Interviewer: How does a small binder grip a surface where acidic and basic side chains are interspersed with hydrophobic ones? That is the problem at this site on Vibrio acyl-homoserine-lactone synthase.

The target is: MTALLSHYQTSCSSTQAANMATANRRELFRFRTSVFSARLKWDVKVDNTGQEMDEYDQLNPIYVNSKDAQDNINGCLRLLPCSGFYMLRDTFPQLLQGEAAPTTDKVWEISRFGVDTSDRNHNSQGISKVTFDLLLQAGELAVKGGASQFVFVTTASIERYLRKMNVKTARFGLGKSVDLGGSRSVALKIELNEEYFANLRKQLEL

The starting minibinder, of 72 residues, is: SFEHEGQLKVYRKAAKRYMGSEADRVMELIKRFLERNLRAGDDDRWQRAFREASKARSREELAAVLKKYGVL

Designer: Its first helix supplies most of the contacts. All structures and binding effects here are computed predictions, not measurements.

Interviewer: Take F2→Y/L34→K. Binder F2 rests against target K45, D47 and M53, while binder L34 makes no lasting contact. How does this variant stack up against the start?

Designer: Ahead in predicted binding, so it becomes the template, our best design so far. Y2 keeps those contacts and hydrogen-bonds to the target's M53 backbone. Binder E5 gains a salt bridge to target K45, and binder R17 and R57 gain contacts with target G84. The added hydroxyl plausibly helps, but neither change is isolated.

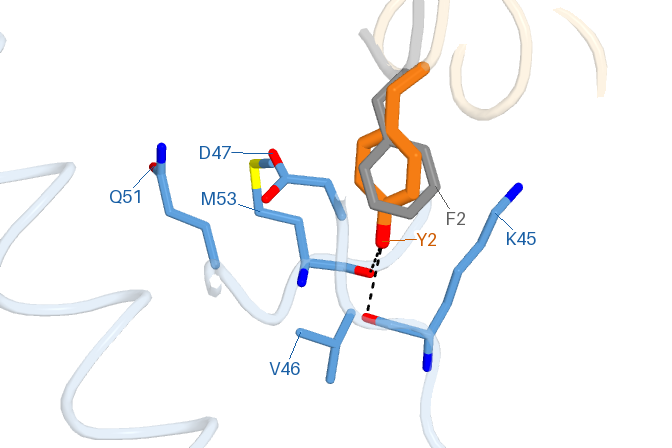
F2→Y near target K45, D47 and M53, with the old side chain gray, the new one orange and target residues blue. In every panel, a dashed line is a polar contact in that particular model; a bond that most other predictions lack is treated as absent in the text.

Interviewer: Y2→Q/K9→Y replaces that tyrosine and binder K9, which lies against target E55 and near target K45. Is it a downgrade?

Designer: Yes, a large predicted downgrade, with no reliable placement of the binder. Losing the ring's packing, the lysine beside an acid, or both could be responsible.

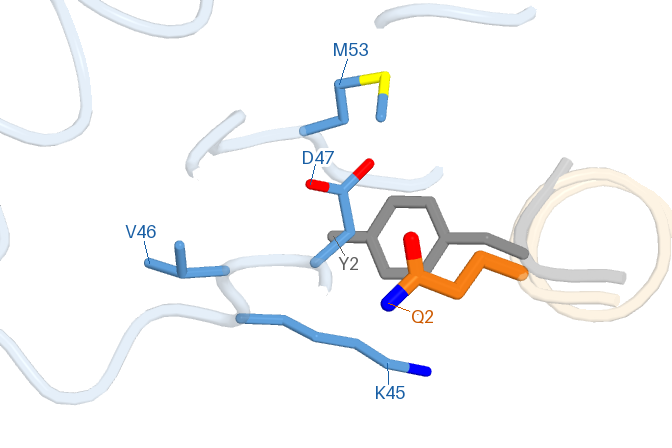
Y2→Q, overlaid on the earlier pose, near target K45, D47 and M53.

Interviewer: What is the net effect of K9→V alone, replacing that neighbor of target E55?

Designer: A large predicted loss, again without a trustworthy pose. Despite the like charge nearby, lysine's length and positive tip may suit the target's glutamate.

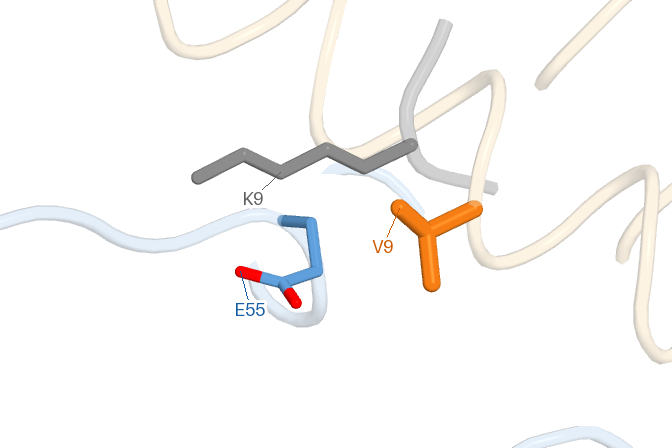
K9→V beside target E55.

Interviewer: N37→S alters a second-helix residue with no persistent target contact. How does it compare?

Designer: Roughly level in the prediction, so the template stays. Serine makes no stable contact either. Binder K9 no longer sits close to target K45, and binder R57 stops packing against target G84, with little apparent net consequence.

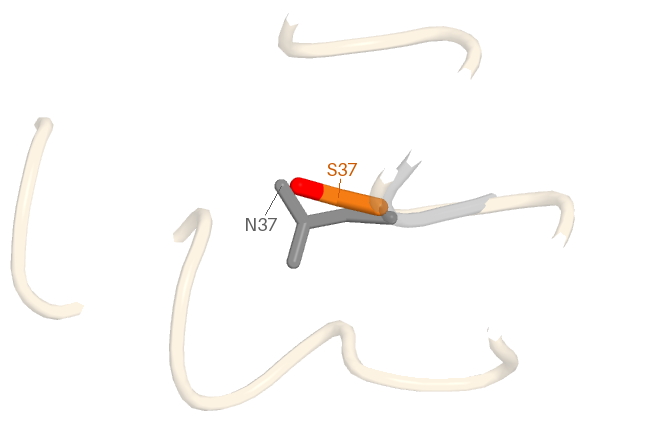
N37→S, with no target residue close enough to draw.

Interviewer: Y2→K/R57→Y replaces the ring against target K45, D47 and M53, and a loop arginine that touches target S83 and G84, hydrogen-bonding to the former's backbone. Is that a step down?

Designer: Yes, a steep one, as modelled. Binder K2 retains only target D47, while binder Y57 keeps the packing without the hydrogen bond. Other losses include the binder's E5 salt bridge and Q7 hydrogen bond. Either change could be costly, since each removes a bond to the target's backbone.

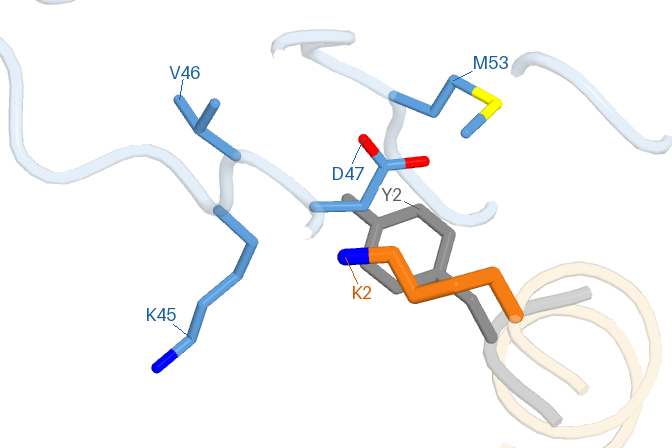
Y2→K near target K45, D47 and M53.

Interviewer: What comes of M19→F/R25→E, at first- and second-helix positions that do not regularly touch the target?

Designer: A large loss in computed binding. Neither new residue engages the target, but binder R57 loses its hydrogen bond to target S83. The contacts do not readily explain so large a drop.

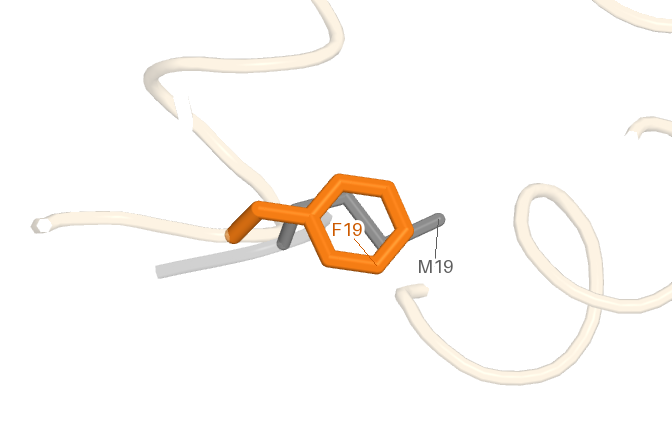
M19→F, with no target residue within drawing range.

Interviewer: In R12→E/K13→I, binder R12 has no settled contact, while binder K13 touches target Y56, F85, D90 and E55, forming a salt bridge with the last. Where does this variant stand?

Designer: It is predicted ahead, and both changes enter the template. I13 gives up target E55 but keeps the other neighbors, and binder Y18 now meets target F85. A hydrophobic side chain may suit those aromatic rings, though binder E12 could also contribute.

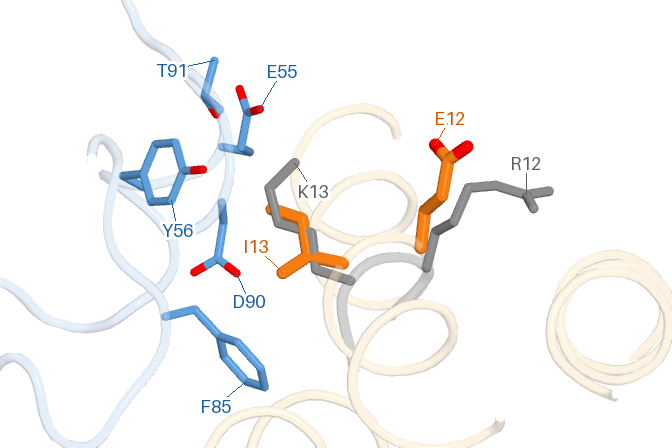
R12→E/K13→I with target E55, Y56, F85 and D90.

Interviewer: A14→L/R57→K changes an alanine against target F85 and the arginine on target S83 and G84. Should we consider it a downgrade?

Designer: Yes, a severe one by prediction, with no dependable bound arrangement. Leucine may crowd the ring, and lysine may not reproduce arginine's hydrogen bonding.

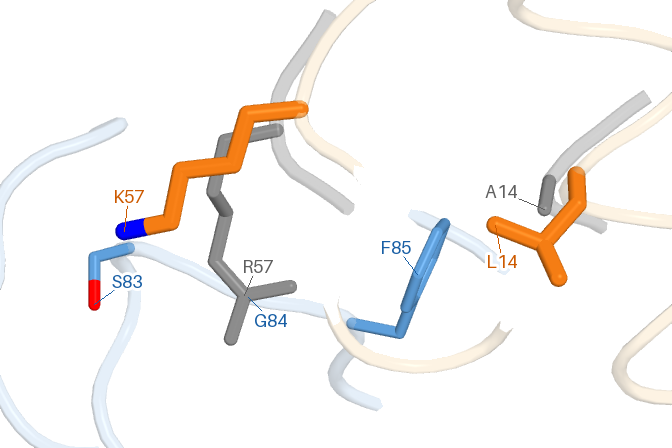
A14→L/R57→K with target S83, G84 and F85.

Interviewer: What is the net effect of just A14→V, at that same contact with target F85?

Designer: A predicted loss. Valine still touches the ring, but binder R57 loses its hold on target S83 and G84. Extra bulk here may keep the binder's loop from settling against the target.

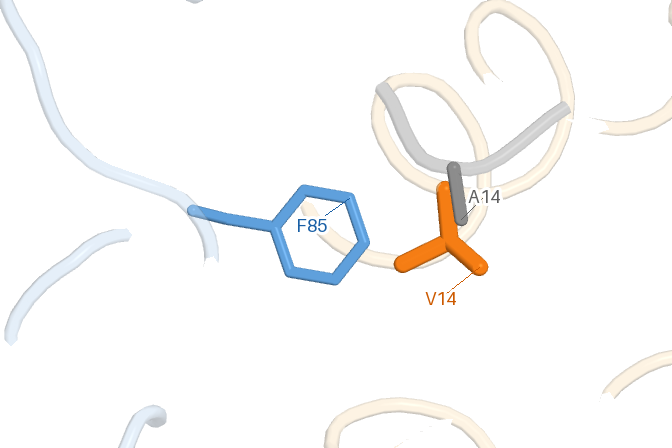
A14→V beside target F85.

Interviewer: Consider I13→Y/R17→Q. Binder I13 touches target Y56, F85 and D90. Binder R17 lies against target F85 and the like-charged R89, pairs with D90 and hydrogen-bonds to the G84 backbone. How does the variant compare?

Designer: It falls behind the template in modelled binding. Y13 adds hydrogen bonds to target E55, Y56 and T91, but Q17 only grazes target F85 and R89, and binder Y18 loses its contact. The new bonds apparently cannot offset what is lost, although the two changes cannot be judged separately.

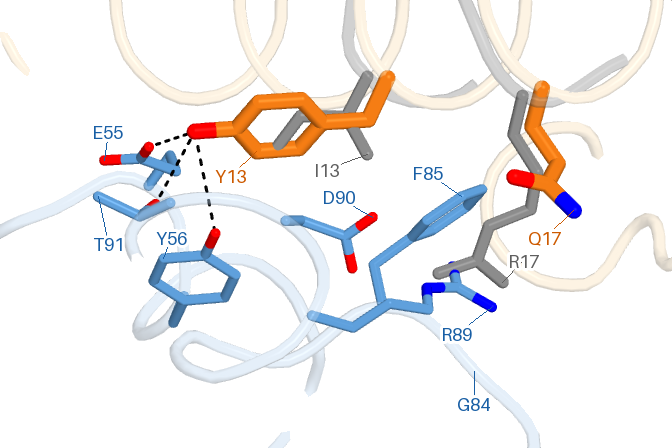
I13→Y/R17→Q with target E55, Y56, F85, R89, D90 and T91.

Interviewer: E5→W replaces the first-helix glutamate paired with target K45. Is that a downgrade?

Designer: No, it is predicted to be essentially a lateral move, and the template keeps E5. Tryptophan lies against target K45 and D54, perhaps trading the salt bridge for packing of similar worth.

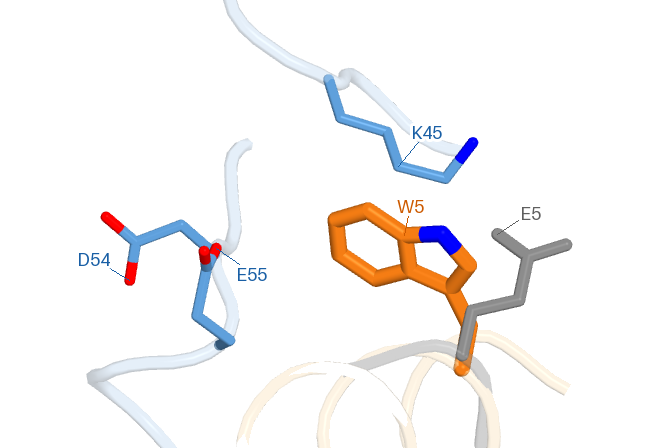
E5→W near target K45, D54 and E55.

Interviewer: R17→L/R57→V replaces both the arginine paired with target D90 and the one bonded to target S83. What happens to binding?

Designer: A large loss is expected, and the binder's placement becomes uncertain. These hydrocarbon side chains cannot form salt bridges or hydrogen bonds, which probably matters at one or both positions.

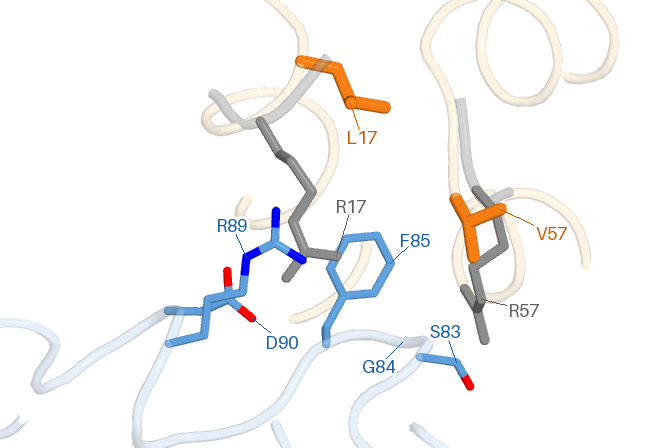
R17→L/R57→V, overlaid on the earlier pose, with target S83, G84, F85, R89 and D90.

Interviewer: Binder V10 sits against target E55 and L59. How does V10→L measure up?

Designer: Far behind the template, by prediction. Leucine also reaches target Y56 and F85, and binder E3 and F50 gain contacts. However, binder I13 loses target Y56, and binder Q7 and R17 lose hydrogen bonds. The longer side chain seems to disturb its neighbors' fit.

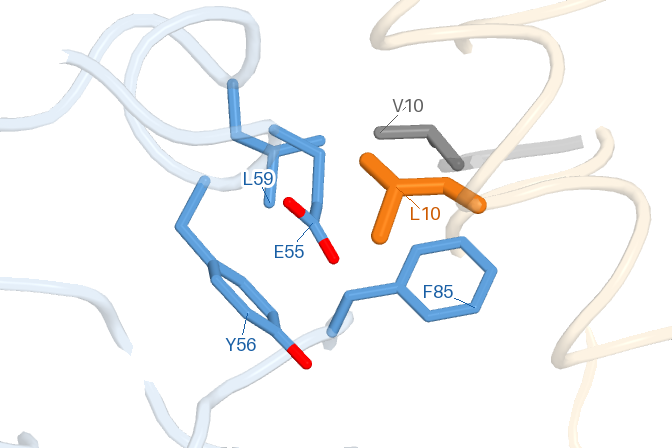
V10→L among target E55, Y56, L59 and F85.

Interviewer: G6→L changes a first-helix glycine that only brushes target E55 and Q58. Is it a step down?

Designer: No, a predicted upgrade, and it joins the template. Leucine nestles against target M53, D54, E55 and Q58. It probably fills space that glycine leaves empty, and may also steady the helix.

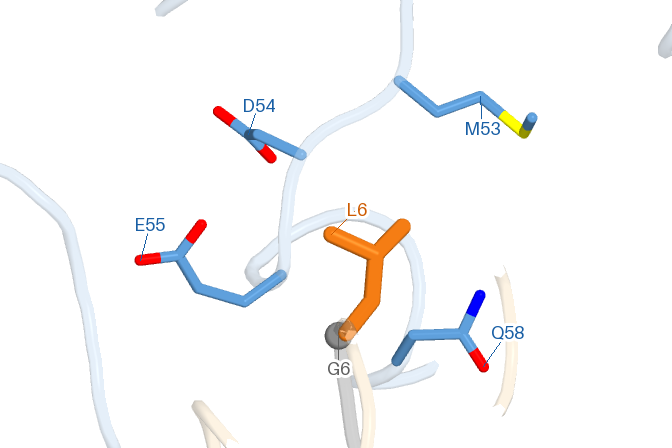
G6→L with target M53, D54, E55 and Q58.

Interviewer: A14→L/R17→E alters the alanine on target F85 and the arginine spanning target G84, F85, R89 and D90. What is the net effect?

Designer: A large computed loss, leaving no credible pose. Glutamate would put negative charge near target D90, and leucine may again be too bulky.

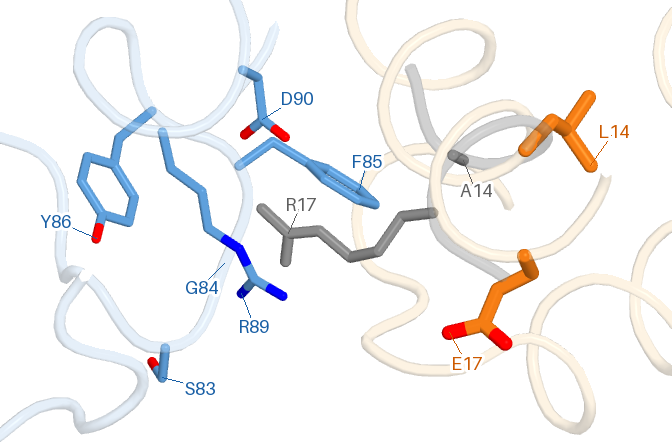
A14→L/R17→E, overlaid on the earlier pose, near target G84, F85, R89 and D90.

Interviewer: Which design comes out best overall?

Designer: The one carrying F2→Y/G6→L/R12→E/K13→I/L34→K. It has a confidently modelled interface and is predicted to bind far better than the start.

Its sequence is: SYEHELQLKVYEIAAKRYMGSEADRVMELIKRFKERNLRAGDDDRWQRAFREASKARSREELAAVLKKYGVL

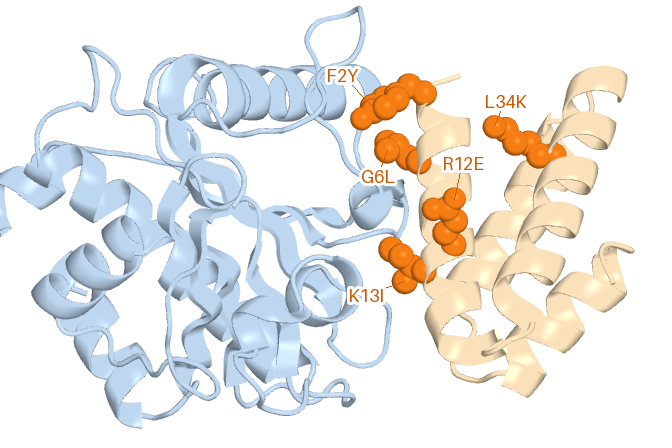
The whole final complex, with the target pale blue, the binder pale orange and side chains that differ from the start as orange spheres.

Interviewer: So what does this target want from a binder?

Designer: The predictions favor a closely fitted first helix, with leucine at 6, valine at 10 and alanine at 14. The best design also sets I13 and Y18 against target F85, and Q7 and F50 against target Q58. Around that packing, the favored polar residues are lysine at 9 beside target E55, tyrosine at 2 and arginines at 17 and 57. The last three all bond to the target's backbone, and binder R17 also pairs with target D90. Support for positions 2, 13, 17 and 57 comes only from paired changes.

The predictions argue against enlarging binder positions 10 or 14, putting valine at 9, or giving up those backbone hydrogen bonds. Added bulk is favored where the interface appears to leave room, as at position 6, and disfavored where it costs neighboring residues their contacts.